# Editing an antibody Fv against FKBP1A

The target is the peptidyl-prolyl cis-trans isomerase FKBP1A: MGVQVETITEGDGRTFPKKGQTVVVHYVGSLENGKKFDSSRDRNKPFKFIIGRCEVIRGWEEGVAQMSVGQRARLTCSPDFAYGATGHPGIIPPNATLTFDVELLRLE

The starting heavy (HC) and light (LC) chains, each numbered sequentially, are: VH: QVQLVQSGAEVKKPGASVKVSCKAFGYDSPNSVIHWVRQAPGQGLEWVGWINPDSGDTNYAQKFQGRVTMTRDTSISTAYMELSRLRSDDTAVYYCARDHVMNKDKTIWGQGTMVTVSS VL: DIQMTQSPSSVSASVGDRVTIACRASESFNNDLNWYQQRPGKAPQLLIYATSHLKSGVPSRFSGSGSGTDFTLTINSLQPEDFATYYCQQYDRNGLTFGGGTKLEIK

A model of the two together, with the target as the first chain:
Amino acid sequence: MGVQVETITEGDGRTFPKKGQTVVVHYVGSLENGKKFDSSRDRNKPFKFIIGRCEVIRGWEEGVAQMSVGQRARLTCSPDFAYGATGHPGIIPPNATLTFDVELLRLE
Amino acid sequence: QVQLVQSGAEVKKPGASVKVSCKAFGYDSPNSVIHWVRQAPGQGLEWVGWINPDSGDTNYAQKFQGRVTMTRDTSISTAYMELSRLRSDDTAVYYCARDHVMNKDKTIWGQGTMVTVSS
Amino acid sequence: DIQMTQSPSSVSASVGDRVTIACRASESFNNDLNWYQQRPGKAPQLLIYATSHLKSGVPSRFSGSGSGTDFTLTINSLQPEDFATYYCQQYDRNGLTFGGGTKLEIK
């Protein structure tokens, strides 16, 4: 339950996101069956958000906060830490566990 | 900046069809659901349906089943809503709205398209 | 499907007043509740997402709260530009569900 962070590539181990910073990532998001539902890599454009504002799901708020710059990790988010019982109609089904391949490129 | 720009106002007779377009400009995604929401004069917001522009999948509110068709042309980043067998109570402003699956702060709406159905 | 009930349907208030608008869901959900502001003749604009988080650029006099089935939008120190209609919105299994709206008028 929650978010599990599994390192694929180590980051610098010292530069971590702080509340209010703009976080710049690449990601690939997949449903439990492996079907991709979104990818910044397919768009060739990094995704940005401000951490600590709940702009993104709880699994990212907590999981990406554990990553250092340069790290690439697999985040596995339980439904409670994603879109819950309602899901996100048209993209995320109800009660979905989500997997993200996330690379923390930089902080701004 | 992402913007949704809709086609211009339409005046139609009962029994006709109307097709409204919603073009996305700027950038960070085609990987969003496009909702269509209408608002009759003086009334609240009424969800019509959604289309996923990547898959082409759709889902329509039961009230509109059989009369609405949503399509897209990914090559020009445009979603469409077509409503057939128009009635006077279909007179409304029709909005497209994009939910960004990854960032709740990036939800945006088009400017609306007035569709008037009158004899 | 989740039904959304807004109250009041309209409210009259003066500049500088504090106004609270309620939204009730027919069943509990994950608190992914949005508030929209719609000025006459304009498209709705996202005001608050995830129950309590202001959309970027929204003034701090707006706040949202609630959980489970009961949610509120509060406007502190009403300004002339705040006279508009307000809608709550959430996702159900099939799509979007909106409250009926609350029209905020100048007294």

Every structure and outcome here is computed rather than measured.

## Step 1: Tryptophan in place of HC Pro30

My guess from the prediction is that tryptophan here leaves binding about unchanged. Proline rests against target Arg43, whereas the larger ring only grazes target Asp38 and Arg43, and HC Asp28 loses its backbone hydrogen bond to that arginine. The extra bulk seems to find no use, so proline stays.

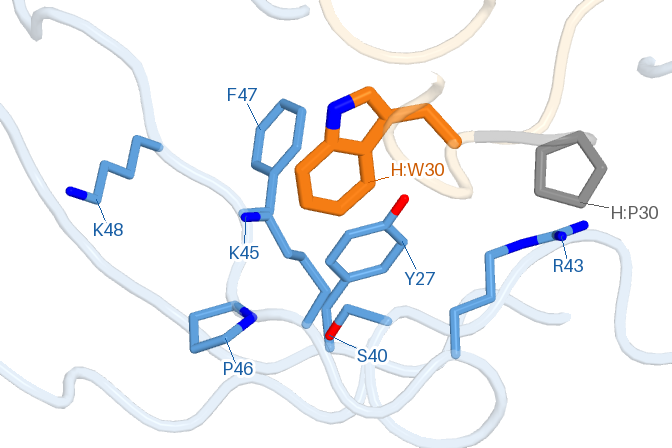
Tryptophan (orange) in place of HC Pro30 (gray), with target residues including Arg43, Lys45 and Phe47 in blue. Throughout, dashed lines are the polar contacts of just the one model drawn; the description keeps to bonds found in a majority of the models.

## Step 2: Leucine in place of HC Met102

Taken on its own, leucine appears to disfavor predicted binding. Methionine reaches an aromatic cluster of target Tyr27, Phe47, Trp60 and Phe100, of which leucine keeps only Tyr27. Both side chains are hydrophobic, so methionine's length and flexibility probably make the difference. Methionine stays.

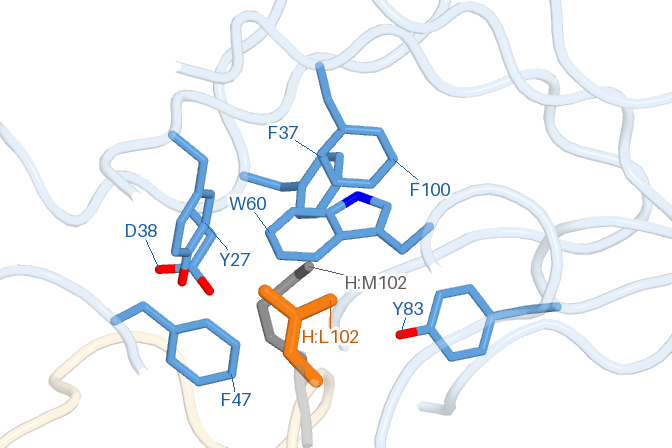
Leucine in place of HC Met102, with target Tyr27, Phe47, Trp60 and Phe100.

## Step 3: Aspartate in place of HC Val101

If aspartate is introduced, the computed verdict is severe impairment. The backbone hydrogen bond to target Tyr83 and the contact with Ile91 survive, but packing against target His88 goes, and the new carboxylate lies near target Asp38. Like charges in largely nonpolar surroundings are probably costly. Valine stays.

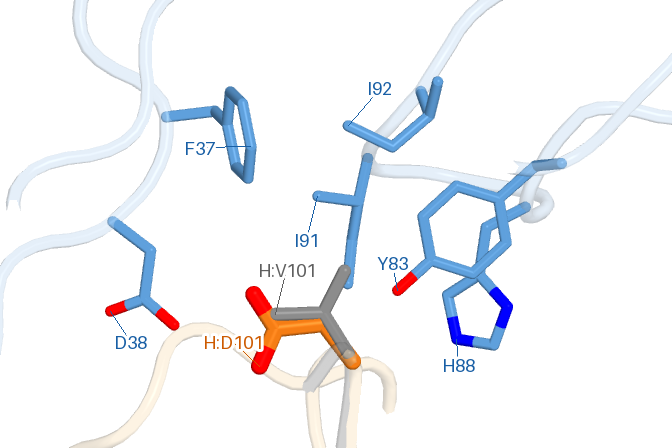
Aspartate in place of HC Val101, with target Asp38, Tyr83, His88 and Ile91.

## Step 4: Phenylalanine in place of HC Asp105

Predicted binding after this edit is stronger. Aspartate holds a negative charge against target Glu55, while phenylalanine touches the same residue without that repulsion, a likely source of the gain. HC Val101 also picks up target Phe37, although HC Asn103 loses its hydrogen bond and packing with target Glu55. The edit is carried forward.

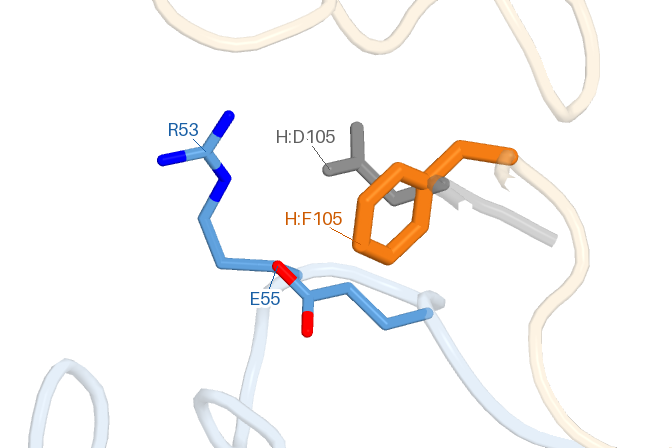
Phenylalanine in place of HC Asp105, with target Arg53 and Glu55.

## Step 5: Arginine in place of LC Tyr91

The model says arginine strengthens the interface, and it is kept. Both side chains lie against target His88 and Pro89, and HC Asp99 loses a hydrogen bond to that histidine, so the contacts do not explain the gain.

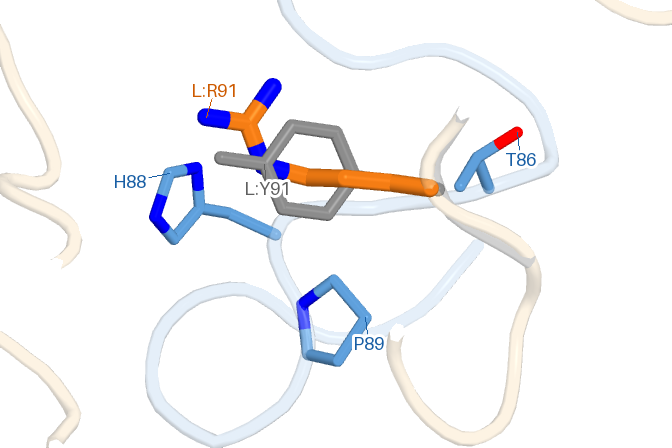
Arginine in place of LC Tyr91, with target Thr86, His88 and Pro89.

## Step 6: Asparagine in place of HC Asp99, tyrosine in place of HC Val101, arginine in place of HC Asn103, tyrosine in place of LC Arg91

Relative to the best design so far, these edits are predicted to harm binding, and none is kept. HC Tyr101 adds a hydrogen bond to target Asp38, HC Arg103 bonds to the backbone of target Lys48, and HC Asp28 gains a salt bridge with target Lys45. HC Asn99, like the aspartate, only brushes target His88.

However, HC Met102 loses target Tyr27, and the favorable LC edit of step 5 is undone. Either might outweigh the new bonds, but the effects cannot be separated.

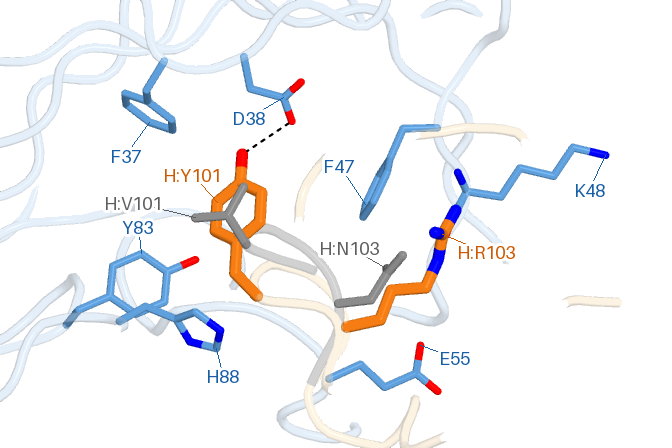
Tyrosine in place of HC Val101 and arginine in place of HC Asn103, with target Asp38, Phe47 and Lys48.

## Step 7: Lysine in place of HC Asn103

My reading of the prediction is that lysine leaves binding much the same. It keeps asparagine's contact with target Phe47, reaches target Phe49 and hydrogen-bonds to the backbone of target Lys48. The cost of ordering a long, charged side chain may cancel these additions. The best design so far is unchanged.

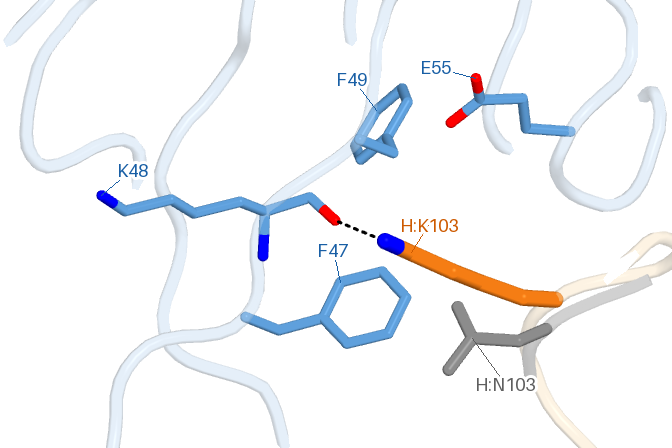
Lysine in place of HC Asn103, with target Phe47, Lys48 and Phe49.

## Step 8: Histidine in place of HC Asn31, alanine in place of HC Trp50, tyrosine in place of HC Phe105, phenylalanine in place of LC Gly95

Taken together, these edits appear to disfavor modelled binding strongly, and all are dropped. HC Ala50 loses tryptophan's packing against target Pro89 and Gly90. HC His31 gives up target Ile91 and a backbone hydrogen bond to target Asp38, and HC Tyr105 only skims target Glu55 and Cys54. LC Phe95, like glycine, hardly meets target Pro89, while LC Arg91 loses target His88. The damage may be shared among these sites.

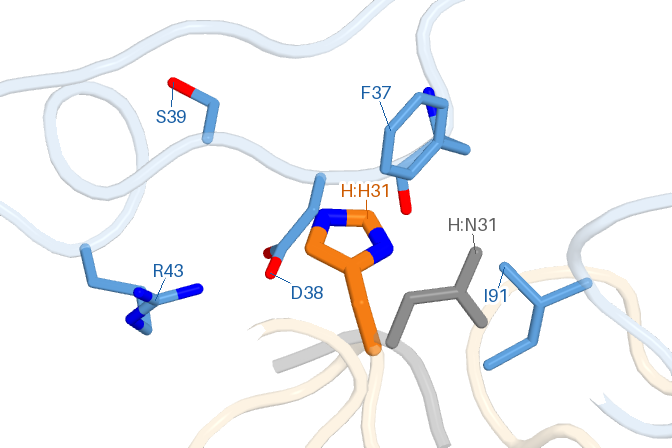
Histidine in place of HC Asn31, with target Phe37, Asp38 and Ile91.

## Step 9: Threonine in place of HC Pro30, leucine in place of LC Phe29

If this pair is introduced, the predicted verdict is improvement, and both are kept. HC Thr30 sits against target Phe47, whereas proline meets target Arg43. LC Leu29 preserves phenylalanine's contact with target Thr86. Removing proline's rigid ring may let the HC loop settle differently, but neither edit is tested alone.

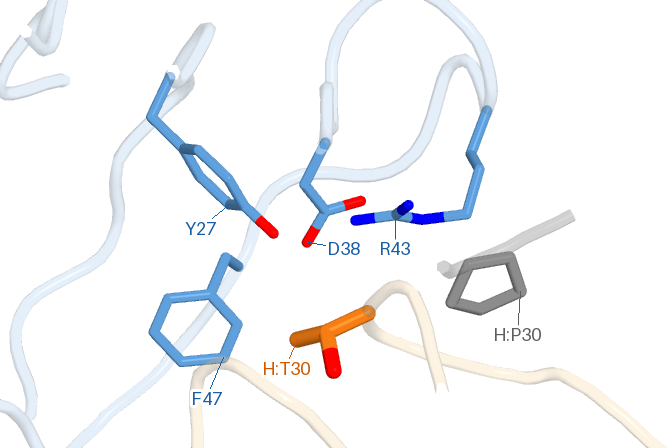
Threonine in place of HC Pro30, with target Tyr27, Asp38, Arg43 and Phe47.

## Step 10: Aspartate in place of HC Phe105

Computed binding after this reversal is weaker. Aspartate forms a salt bridge with target Arg53, and HC Asn103 regains its hydrogen bond to target Glu55. Yet a negative charge again sits beside that glutamate, while HC Val101 loses target Asp38 and LC His53 loses target Arg53. As in step 4, avoiding repulsion seems to matter more than adding polar bonds. Phenylalanine stays.

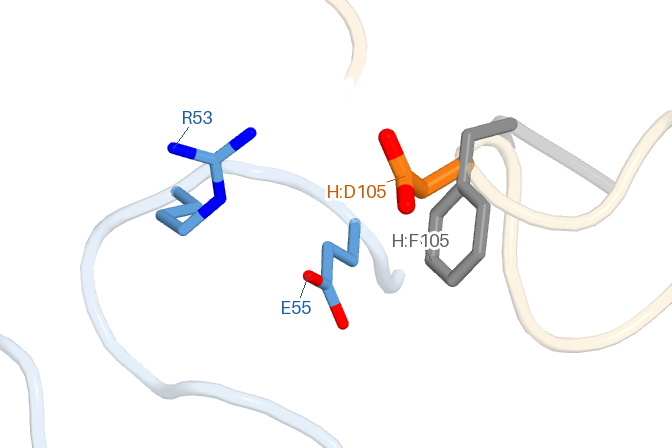
Aspartate in place of HC Phe105, with target Arg53 and Glu55.

## Step 11: Proline in place of HC Asn31, threonine in place of HC Val33, aspartate in place of LC Asn31, tyrosine in place of LC Arg91

The model says this set weakens the interface, so it is discarded. HC Pro31, which cannot donate hydrogen bonds, loses asparagine's bonds to target Phe37 and Asp38. LC Tyr91 loses target His88, and HC Thr30 shifts from target Phe47 to Arg43. HC Thr33 trades packing against target Gly90 and Ile91 for a hydrogen bond to the backbone of target Pro89. LC position 31 makes no steady contact either way. The lost bonds are plausible causes, though none is isolated.

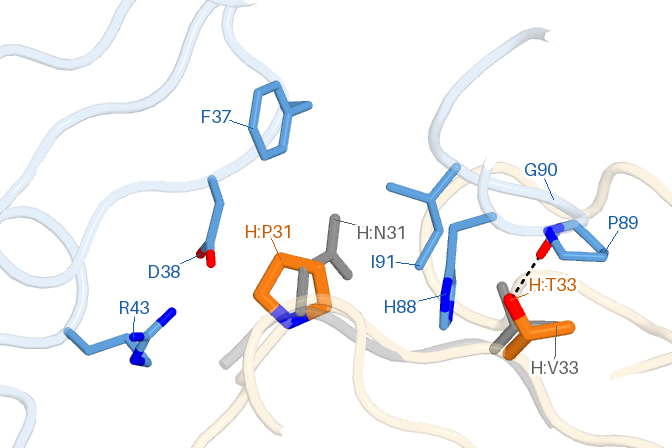
Proline in place of HC Asn31 and threonine in place of HC Val33, with target Phe37, Asp38 and Pro89.

## Step 12: Aspartate in place of HC Ser29, threonine in place of HC Val33, lysine in place of HC Asn103, leucine in place of HC Lys104

Against the best design so far, this combination is expected to benefit binding, and all four edits are carried forward. HC Leu104 keeps the backbone hydrogen bond with target Glu55 and extends its packing from target Glu55 and Val56 to Cys54 and Ile57, suitable neighbors for a nonpolar side chain. HC Asp29 keeps a backbone bond to target Arg43 and adds contact with target Phe47. Nearby, HC Thr30 gains hydrogen bonds to target Tyr27 and Asp38.

HC Thr33 and HC Lys103 again bond to the target backbone, at Pro89 and Lys48 respectively. No single edit can take the credit.

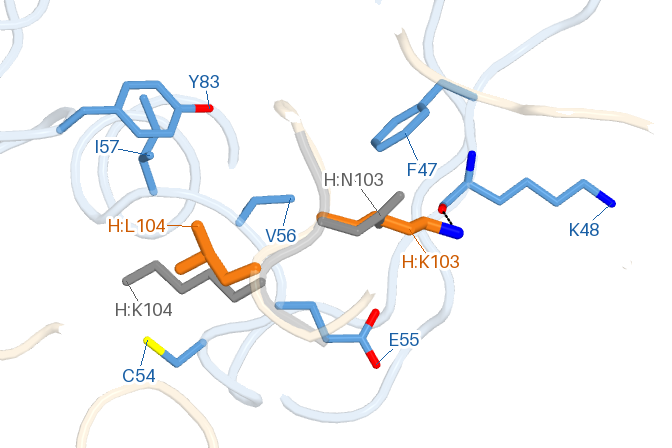
Leucine in place of HC Lys104 and lysine in place of HC Asn103, with target Lys48, Glu55, Val56 and Ile57.

## Step 13: Arginine in place of HC Trp50, glycine in place of HC Leu104, aspartate in place of LC Asn30, tryptophan in place of LC Tyr49

Going by the prediction, I expect these edits to weaken binding greatly, and none is kept. HC Gly104 loses leucine's packing along target Cys54 to Ile57, together with the backbone bond. HC Arg50 keeps target Pro89 but loses Gly90. LC Asp30 and LC Trp49 forfeit hydrogen bonds to the target backbone at Tyr83 and Arg53 respectively. These losses probably add up.

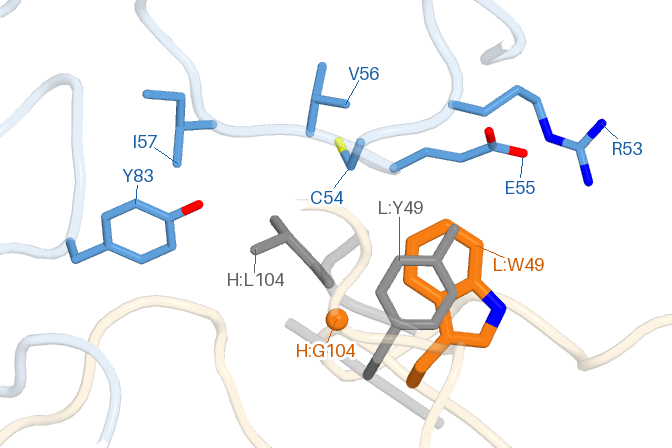
Glycine in place of HC Leu104 and tryptophan in place of LC Tyr49, with target Arg53 through Ile57.

## Step 14: Serine in place of HC Val101, proline in place of LC Gly95

Taken as a pair, these edits appear to disfavor predicted binding sharply, and both are dropped. Valine nestles among target Phe37, Asp38, Tyr83, His88, Ile91 and Ile92. Serine keeps the backbone bond to target Tyr83 and adds a hydrogen bond to target Asp38, but loses all that packing. This echoes step 3, although LC Pro95, which loses glycine's faint contact with target Pro89, may also contribute.

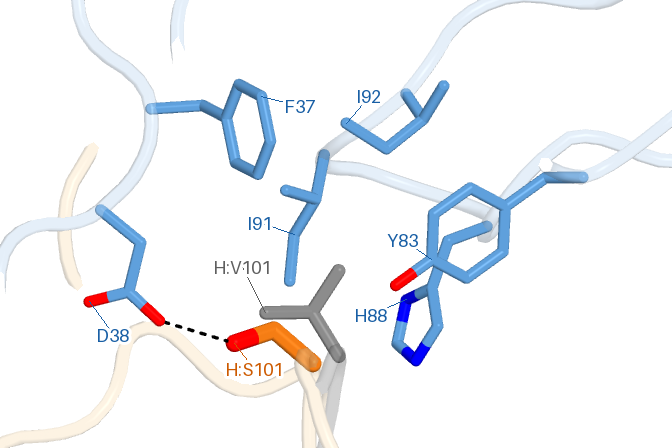
Serine in place of HC Val101, with target Phe37, Asp38, Tyr83 and Ile91.

## Step 15: Serine in place of LC Leu54

If serine is introduced, the computed verdict is essentially no change. The backbone hydrogen bond to target Arg53 disappears, as does the bond from LC Asn30 to target Tyr83, suggesting that neither is crucial. Leucine stays.

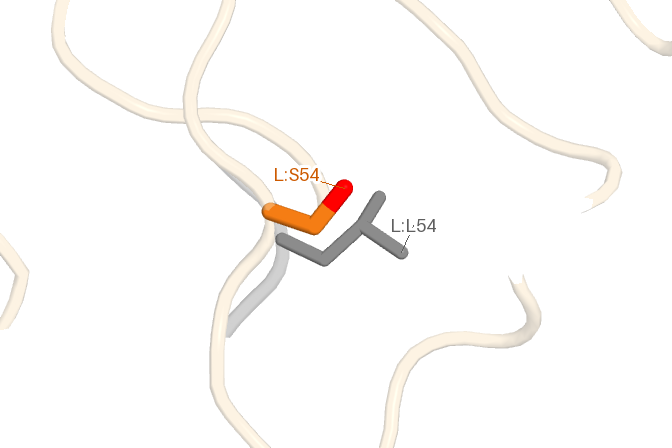
Serine in place of LC Leu54, with no target residue near enough to draw.

## The resulting design

The overall best comes from step 12 and is predicted to bind far better than the start. It carries HC Asp29, Thr30, Thr33, Lys103, Leu104 and Phe105, plus LC Leu29 and Arg91.

Its sequence is: VH: QVQLVQSGAEVKKPGASVKVSCKAFGYDDTNSTIHWVRQAPGQGLEWVGWINPDSGDTNYAQKFQGRVTMTRDTSISTAYMELSRLRSDDTAVYYCARDHVMKLFKTIWGQGTMVTVSS VL: DIQMTQSPSSVSASVGDRVTIACRASESLNNDLNWYQQRPGKAPQLLIYATSHLKSGVPSRFSGSGSGTDFTLTINSLQPEDFATYYCQQRDRNGLTFGGGTKLEIK

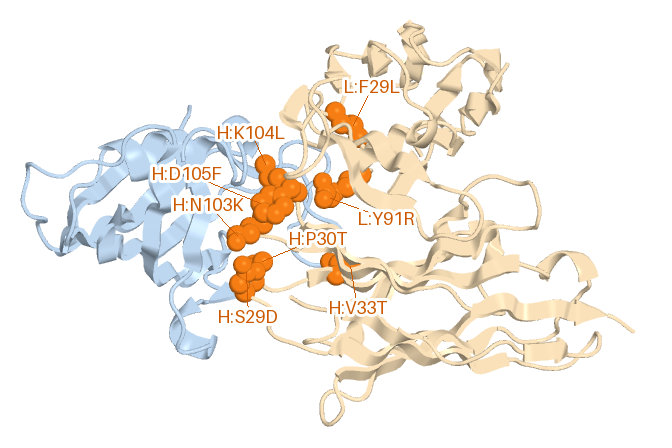
The final complex, with the target pale blue, the binder pale orange and the changed side chains as orange spheres.

## What FKBP1A wants from a binder

The predictions favor an interface built around a hydrophobic HC CDR3 loop. They prefer compact valine at HC 101, long, flexible methionine at HC 102 for the target's aromatic cluster, and uncharged phenylalanine at HC 105 beside target Glu55. Arginine is preferred to tyrosine at LC 91, for unclear reasons.

Grouped edits give less certain support to leucine at HC 104, tryptophan at HC 50 against target Pro89 and Gly90, and the small hydrogen-bonding side chains of HC Thr30 and HC Asn31.

The predictions disfavor negative charge at HC 101 or HC 105, and shorter side chains where packing is extensive. In these models, an extra hydrogen bond seldom makes up for lost packing or a nearby like charge.